Nanobody design against a xylanase inhibitor N-terminal domain-containing protein from the BOP clade

Target sequence: MESKLQIISAFLLLFCLCRRGEALCSLSDLVVTQTTVPGQIADEPFYHVTVENRCICTQTDVKLSCAGFDSPMHVDPSIIRRDGDLCTLNDGGPVTNDRTVSFYYAGKTRVSFAPVSSTISCS

Starting nanobody, numbered sequentially along the chain: QVQLQESGGGSVQAGGSLKLSCAASGRTISTYIIGWFRQAPGQDREFVATIDWDGRTYYADSVKGRFTISRDNAKNTGYLQMNSLKPEDTAVYYCAAFYSGPVTPGEELFYWGQGTQVTVSS

Structure prediction before any mutation:
Amino acid sequence: MESKLQIISAFLLLFCLCRRGEALCSLSDLVVTQTTVPGQIADEPFYHVTVENRCICTQTDVKLSCAGFDSPMHVDPSIIRRDGDLCTLNDGGPVTNDRTVSFYYAGKTRVSFAPVSSTISCS
Amino acid sequence: QVQLQESGGGSVQAGGSLKLSCAASGRTISTYIIGWFRQAPGQDREFVATIDWDGRTYYADSVKGRFTISRDNAKNTGYLQMNSLKPEDTAVYYCAAFYSGPVTPGEELFYWGQGTQVTVSS
């Protein structure tokens, strides 16, 4: 009786921990890094942005906050495209485990790119 | 690995012209943004021009109408035609290549050349 209960409890704990691991794979696993590139464009600082997915699950339809994003240097809209204060990364395409998307922009102020939403696929 | 080598620098009198080249080796840079930057002694590195993979250009206000950036992807080379040169254009000119898009593992995102001196005398 107790040995079967202990086995069932351990099995349930392992199951819950696996489910918690999947539930903890989240938007916060998208890591945005932004650095200044030497030089300025149109007297505006020049920035390099990377977005890395540190989750083992794929994230798609990634949206970043990007209020104030207005680069005088062209930025390819298939890589990052603004719609109001939200930007679509990689045309909504997948960012798989440990992969990164890179882009560059110029701007008077540093844009606070932050993940807002994504679709997480753990299949 | 991309390696960038600038050439075409030298000394010229004000009003003269020079054409800089930036030859890339190691891999094709047709999907990279090519940029030119310059640095005078004691100054920060200054943006000059960029040209993207589609040929769209962008120039610093100080060089618009005088400088023309171009690229020849078949030769894996970028160019900077500099006309109507002024003494304030005197600097070391650096070529750069910037990768934009989904990153392939092991791909370097950013390359600088070693620089070529341009001196414009009055």
């Amino acid at each position: 009786m107790e040995s079967k209960l202990q086995i069932i409890s351990a099995f349930l704990l392992l199951f819950c921990l696996c489910r918690r691991g999947e539930a903890l794979c989240s938007l916060s696993d998208l890591v945005v890094t932004q650095t200044t590139v030497p030089g300025q464009i149109a007297d505006e600082p020049f920035y390099h942005v990377t977005v890395e997915n540190r989750c083992i699950c794929t994230q798609t339809d990634v949206k970043l906050s990007c209020a104030g994003f207005d680069s005088p240097m062209h930025v390819d809209p298939s890589i990052i495209r603004r719609d109001g204060d939200l930007c679509t990364l990689n045309d909504g395409g997948p960012v798989t485990n440990d992969r990164t998307v890179s882009f560059y922009y110029a701007g008077k102020t540093r844009v606070s790119f932050a993940p807002v939403s994504s679709t997480i696929s753990c299949s | 690995q991309v390696q960038l080598q600038e050439s075409g620098g030298g000394s010229v009198q004000a009003g003269g012209s020079l054409k800089l080249s930036c030859a890339a080796s190691g891999r094709t840079i047709s999907t990279y943004i090519i940029g030119w930057f310059r640095q005078a002694p004691g100054q920060d590195r200054e943006f000059v021009a960029t040209i993207d993979w589609d040929g769209r250009t962008y120039y610093a206000d100080s060089v618009k109408g005088r400088f023309t950036i171009s690229r020849d992807n078949a030769k894996n080379t970028g160019y900077l035609q500099m006309n109507s040169l002024k003494p304030e254009d005197t600097a070391v000119y650096y070529c750069a290549a910037f990768y934009s898009g989904p990153v392939t593992p092991g791909e370097e995102l950013f390359y600088w050349g070693q620089g070529t001196q341009v001196t414009v005398s009055s």

All structures and changes in binding described here were predicted, and none was measured.

The first mutant swapped S to R at position 100 and G to S at position 101, in CDR3, and was predicted to bind far worse than the starting design, which served as the reference. Both original residues had hydrogen-bonded to the backbone of target S102, a strand residue. The mutant could not be placed reliably, perhaps because side chains crowded this close approach.

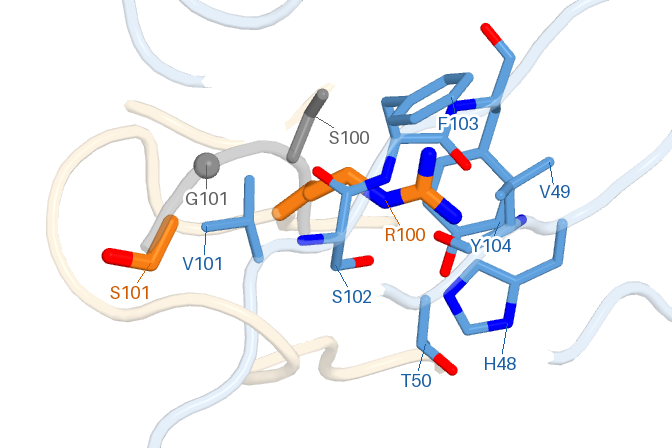
S to R at 100 and G to S at 101, laid onto the earlier pose near target V101, S102 and F103, with old side chains gray, new ones orange and target residues blue. These views use one predicted model apiece and draw its polar contacts as dashes; the text counts only contacts that most of the models share.

Swapping R to K at position 56, Y to N at position 58 and G to K at position 101 gave far worse predicted binding. In CDR2, R56 had hydrogen-bonded to target H74, while Y58 had rested against target I41, A42, P72 and M73. No dependable pose emerged, so the cause was unclear, although G101 had again gained a side chain.

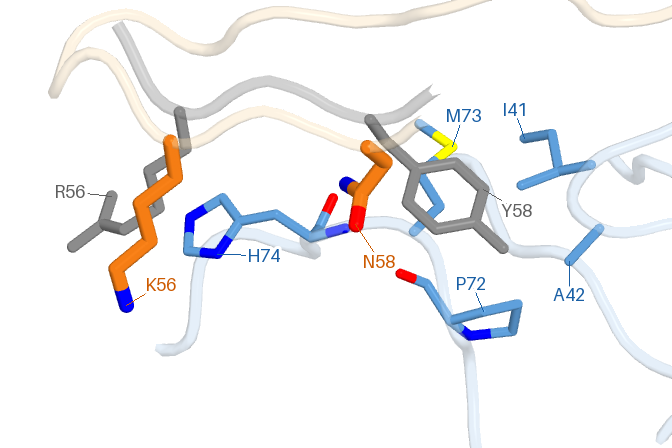
Y to N at 58 and R to K at 56, with target I41, A42, P72, M73 and H74.

With T to S at position 50 and R to N at position 56, both in CDR2, the nanobody was predicted to bind worse. S50 grazed target M73 as threonine had, and N56 kept the hydrogen bond and packing with target H74. The losses lay in CDR3, at target R99, Y104 and V37, and the local contacts did not explain them.

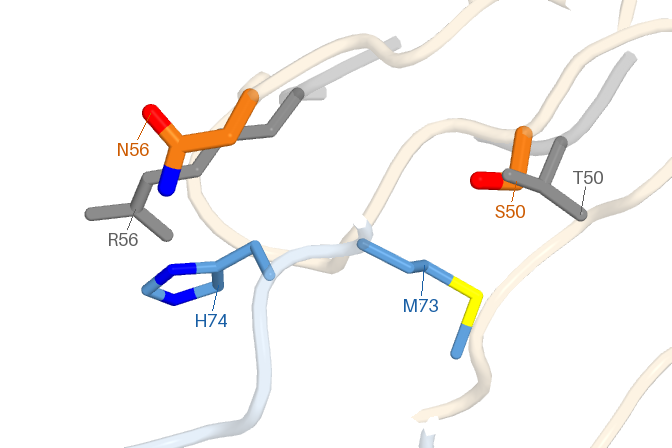
R to N at 56 and T to S at 50, with target M73 and H74.

A CDR3 mutant combined T to S at position 104, P to A at position 105 and L to V at position 109. It was predicted to bind better and became the reference. P105 had leaned on target R99, whereas A105 formed a backbone hydrogen bond with target D98. Unlike proline, alanine has an amide hydrogen to donate, which may have helped. S104 now brushed target D98 and R99, and V109 gave up packing on target H48 but kept the backbone bond to target Y104. The gain, attributable to no single swap, came despite lost hydrogen bonds from CDR2 to target H74 and D76.

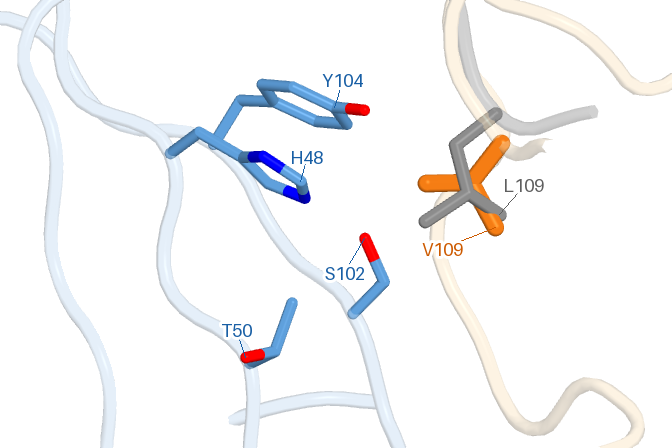
L to V at 109, with target H48, T50, S102 and Y104.

Predicted binding was far worse after T to Y at position 50 and G to Y at position 101. T50 had only skimmed target M73, and G101 had paired with the backbone of target S102. No convincing complex was found, possibly because that pairing left no room for a ring.

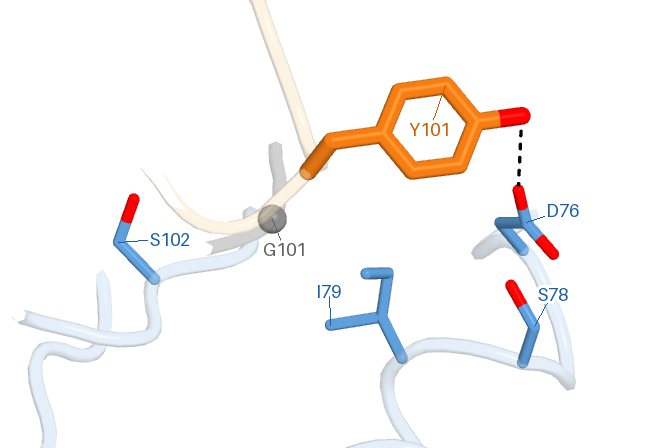
G to Y at 101, with target D76, S78, I79 and S102.

Next came D to L at position 52, Y to R at position 58 and S to E at position 100, together predicted to bind far worse. The slight contact at CDR2 position 52 moved from target H74 to V75. R58 traded packing on target P72 and M73 for a salt bridge with target E44. E100 reached beyond target F103 to I79 and Y104, while binder Y99 lost its backbone bond to target S102. Placing charges beside nonpolar surface may have cost more than the new contacts returned.

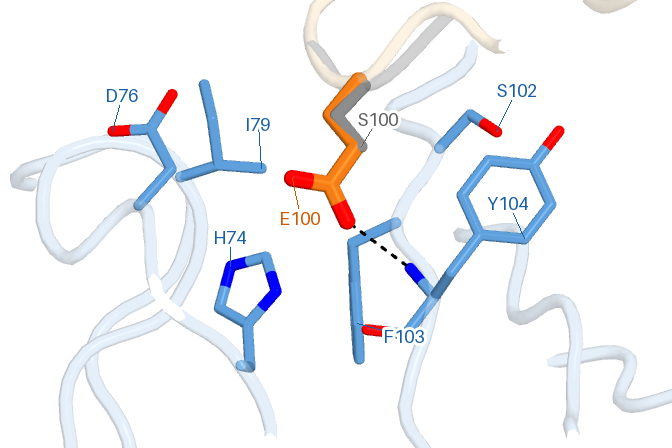
S to E at 100, with target I79, S102, F103 and Y104.

Swapping S to N at position 100 and F to L at position 110 left predicted binding about the same, and the reference stayed. N100 kept the packing on target F103 and added a hydrogen bond to the backbone of target Y104. In CDR3, L110 only grazed target V37, where phenylalanine had packed, and the backbone bonds from binder Y99 and A105 disappeared. Gains and losses may have cancelled.

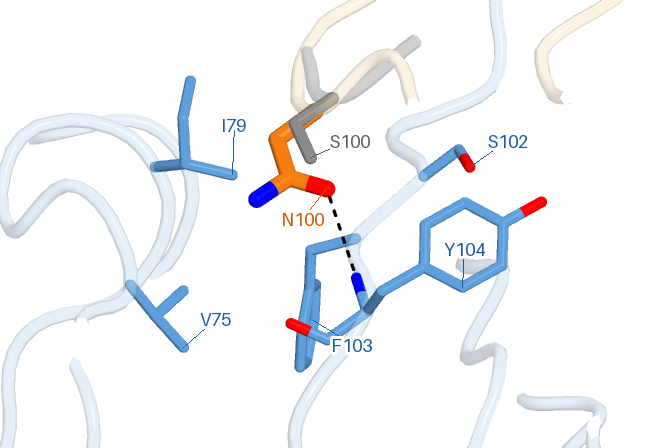
S to N at 100, with target I79, S102, F103 and Y104.

The mutant with S to P at position 100 and P to K at position 102 was predicted to bind worse. P100 lay against target I79 and Y104 instead of F103, and K102 settled on target N90, which proline had touched only lightly. Binder Y99 lost its bond to target S102, suggesting that moving a proline within CDR3 had altered the backbone's fit.

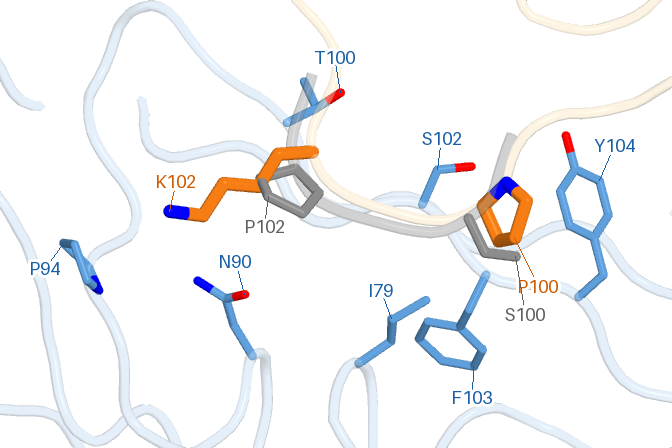
S to P at 100 and P to K at 102, with target I79, N90, F103 and Y104.

Worse binding was predicted for T to S at position 50 with Y to H at position 58. Position 50 kept its faint contact with target M73. H58 still met target P72 but no longer M73, which the longer tyrosine had also covered. Binder R45 left target P38, and the Y99 backbone bond was lost.

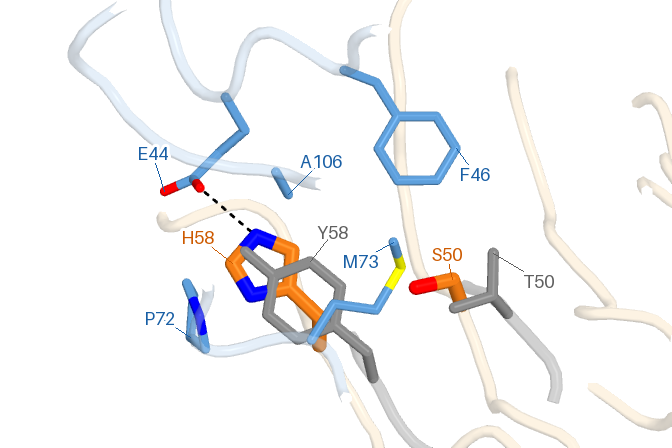
Y to H at 58 and T to S at 50, with target F46, P72 and M73.

Two CDR3 swaps, F to L at position 98 and G to L at position 101, made predicted binding far worse. F98 had packed against the rings of target F46 and Y104, and G101 had bonded to target S102. The complex could not be modelled with confidence. Either swap could have been responsible, but all four replacements of G101 had now come with this result.

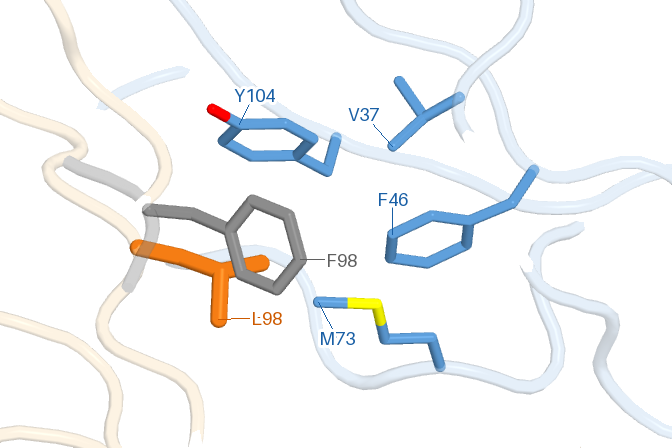
F to L at 98, with target V37, F46, M73 and Y104.

A conservative set, Y to F at position 58, Y to F at position 99 and S to T at position 100, was predicted to bind worse. F99 preserved the backbone bond to target S102, T100 added target Y104 to its contact with F103, and binder R56 regained its hydrogen bond to target H74. F58, however, kept target P72 and lost M73, as histidine had. That hinted that the whole tyrosine side chain mattered.

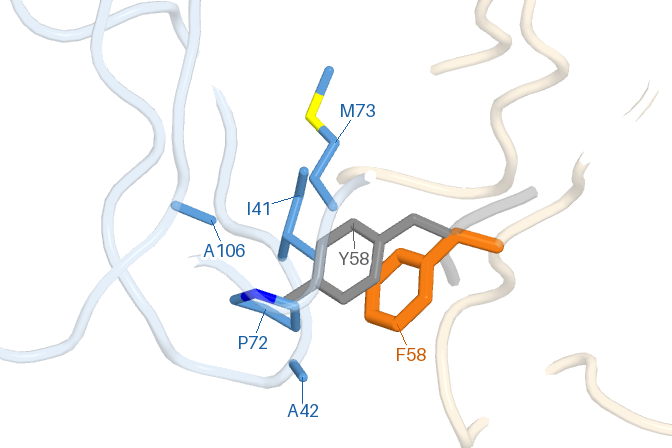
Y to F at 58, with target I41, P72, M73 and A106.

When T to S at position 50, S to G at position 100 and F to L at position 110 were combined, predicted binding was worse. S50 had no lasting contact, G100 only brushed the target F103 that serine had packed against, and L110 lost target V37. Binder D52 gained packing on target H74, but this apparently did not offset three smaller side chains.

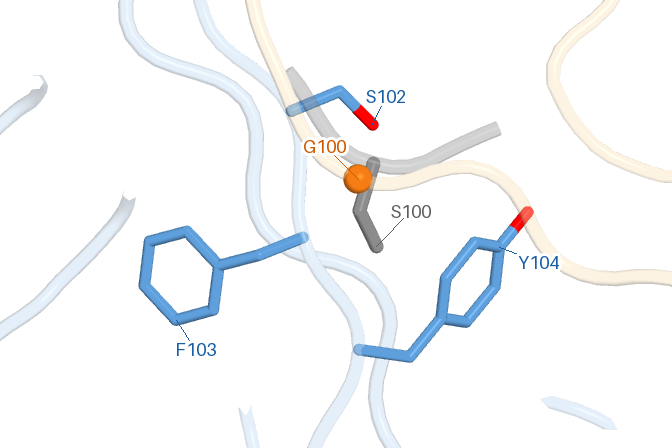
S to G at 100, with target S102, F103 and Y104.

The nanobody carrying R to Y at position 56 and V to R at position 109 was predicted to bind worse. Y56 lay on target H74 as arginine had, but R109 lost valine's backbone bond to target Y104. Binder D52 and Y58 gained hydrogen bonds, yet framework R45 and W112 both left target P38. Binder E46 also came near target D43, a probably repulsive pairing of acids.

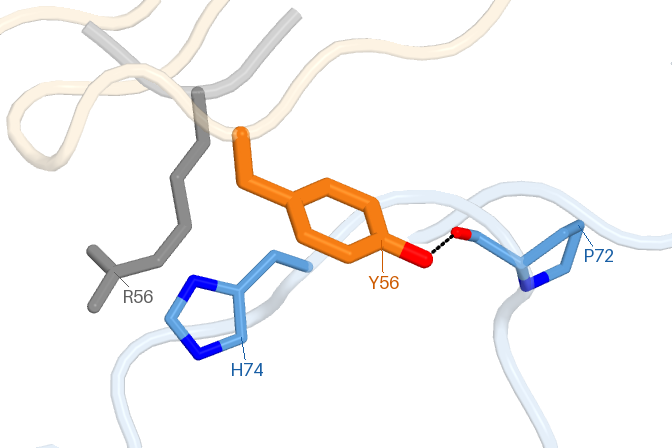
R to Y at 56, with target P72 and H74.

Swapping P to T at position 102 and F to A at position 110 gave better predicted binding and a new reference. P102 had made only glancing contacts with target I79, N90, T100 and V101, whereas T102 packed against target R99. A110 gave up target V37, and binder V109 and W112 lost contacts too, but framework D44 reached target I41 and Y58 hydrogen-bonded to target E44. The nanobody may have settled differently with a freer loop and less bulk, though the two effects could not be separated.

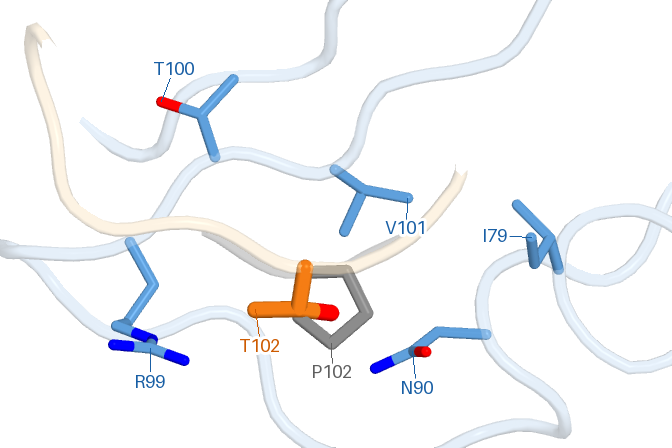
P to T at 102, with target I79, N90, R99, T100 and V101.

A mutant with T to Y at position 50 and F to W at position 98 was predicted to bind worse. Y50 kept target M73 and bonded to the backbone of target H74, but lost threonine's packing on target F46. W98 retained target F46 and Y104 while exchanging V37 for M73. The new contacts from binder D44 and Y58 vanished, so the larger rings may have displaced their neighbors.

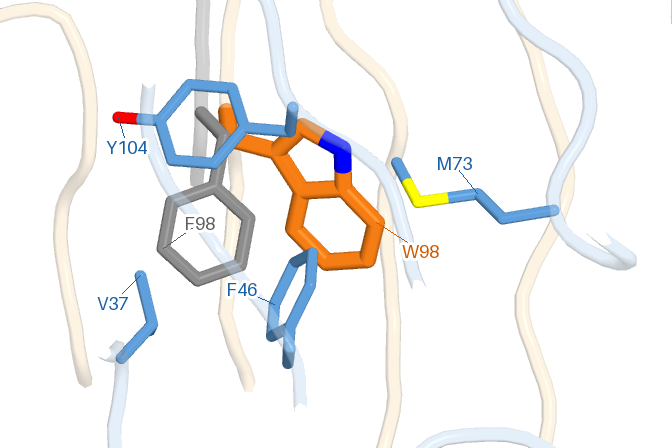
F to W at 98, with target V37, F46, M73 and Y104.

For F to Q at position 98 with S to T at position 104, the prediction was far worse binding. F98 had sat among target V37, F46 and Y104, and S104 had hydrogen-bonded to target R99. No reliable pose was obtained. Since the starting design had accommodated T104, the likelier cause was a polar glutamine in a hydrophobic patch.

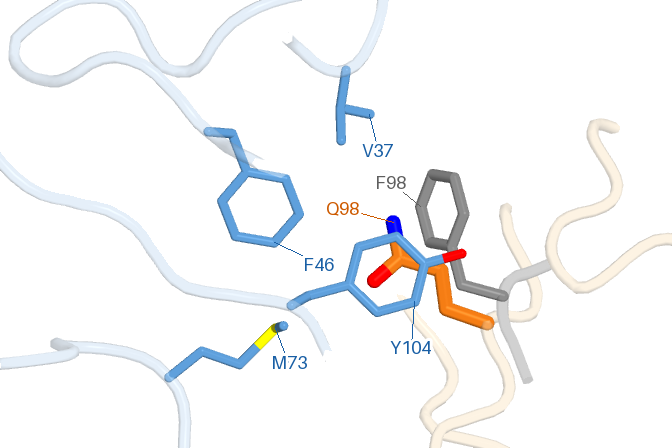
F to Q at 98, with target V37, F46, M73 and Y104.

With D to S at position 54 and S to V at position 104, the nanobody was predicted to bind better and became the reference. Position 54, in CDR2, made no persistent contact before or after. V104 gave up the hydrogen bond to target R99 and only skimmed target D98 and R99. Elsewhere, I33 in CDR1 gained packing on target F46, H74 and Y104, while binder R45 left target G39 and T50 left target M73. Any benefit therefore seemed indirect, and the contacts did not show which swap produced it.

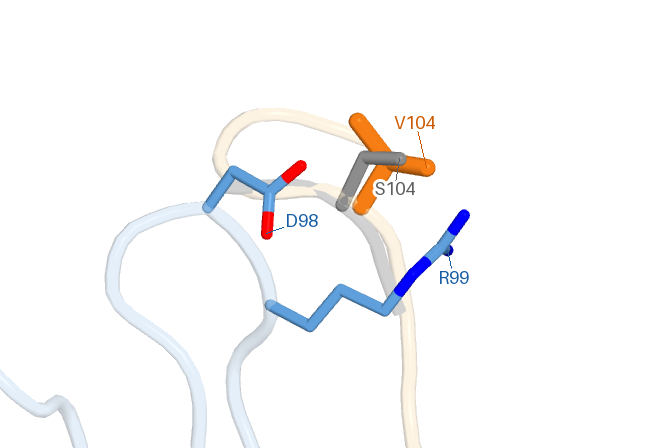
S to V at 104, with target D98 and R99.

This mutant was the best overall, with a confidently modelled interface and far better predicted binding than the start. It carried S54, T102, V104, A105, V109 and A110.

Final sequence: QVQLQESGGGSVQAGGSLKLSCAASGRTISTYIIGWFRQAPGQDREFVATIDWSGRTYYADSVKGRFTISRDNAKNTGYLQMNSLKPEDTAVYYCAAFYSGTVVAGEEVAYWGQGTQVTVSS

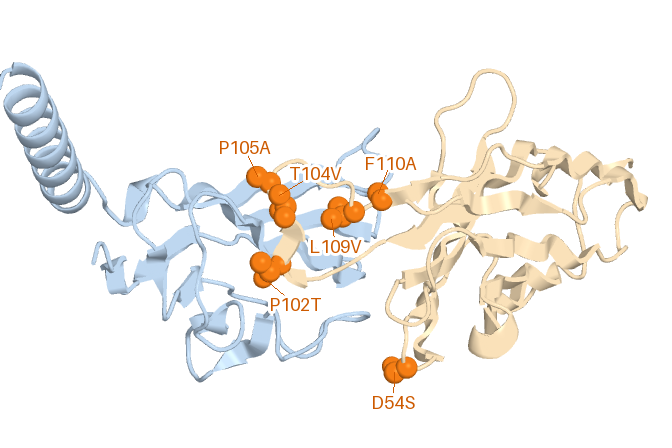
The whole final complex, with the target pale blue, the nanobody pale orange and side chains that differ from the start as orange spheres.

For this target, the predictions favored a CDR3 that paired backbone to backbone along one edge, with binder G101, V103 and A105 bonded to target S102, T100 and D98. Glycine appeared necessary at 101, although it was never swapped alone. Serine suited position 100, beside target F103, and asparagine was tolerated in one mutant. The improved designs replaced prolines at 102 and 105 and had smaller side chains at 109 and 110, always alongside other swaps.

The predictions also favored hydrophobic cover for target V37, P38, F46 and Y104, supplied by binder I33, F37, F47, F98 and W112, with phenylalanine preferred at 98. Tyrosine was preferred at 58, against target P45, M73, A106 and G107. The small polar binder residues T50 and D52 hydrogen-bonded to target H74, flanked by W53 and R56, and binder D61 formed a salt bridge with target K108.

Mutants with any side chain at 101, a replacement at 50, 56, 58 or 98, or a charge at 100 or 109 were all predicted to bind worse. Extra hydrogen bonds or a new salt bridge did not by themselves ensure better predicted binding.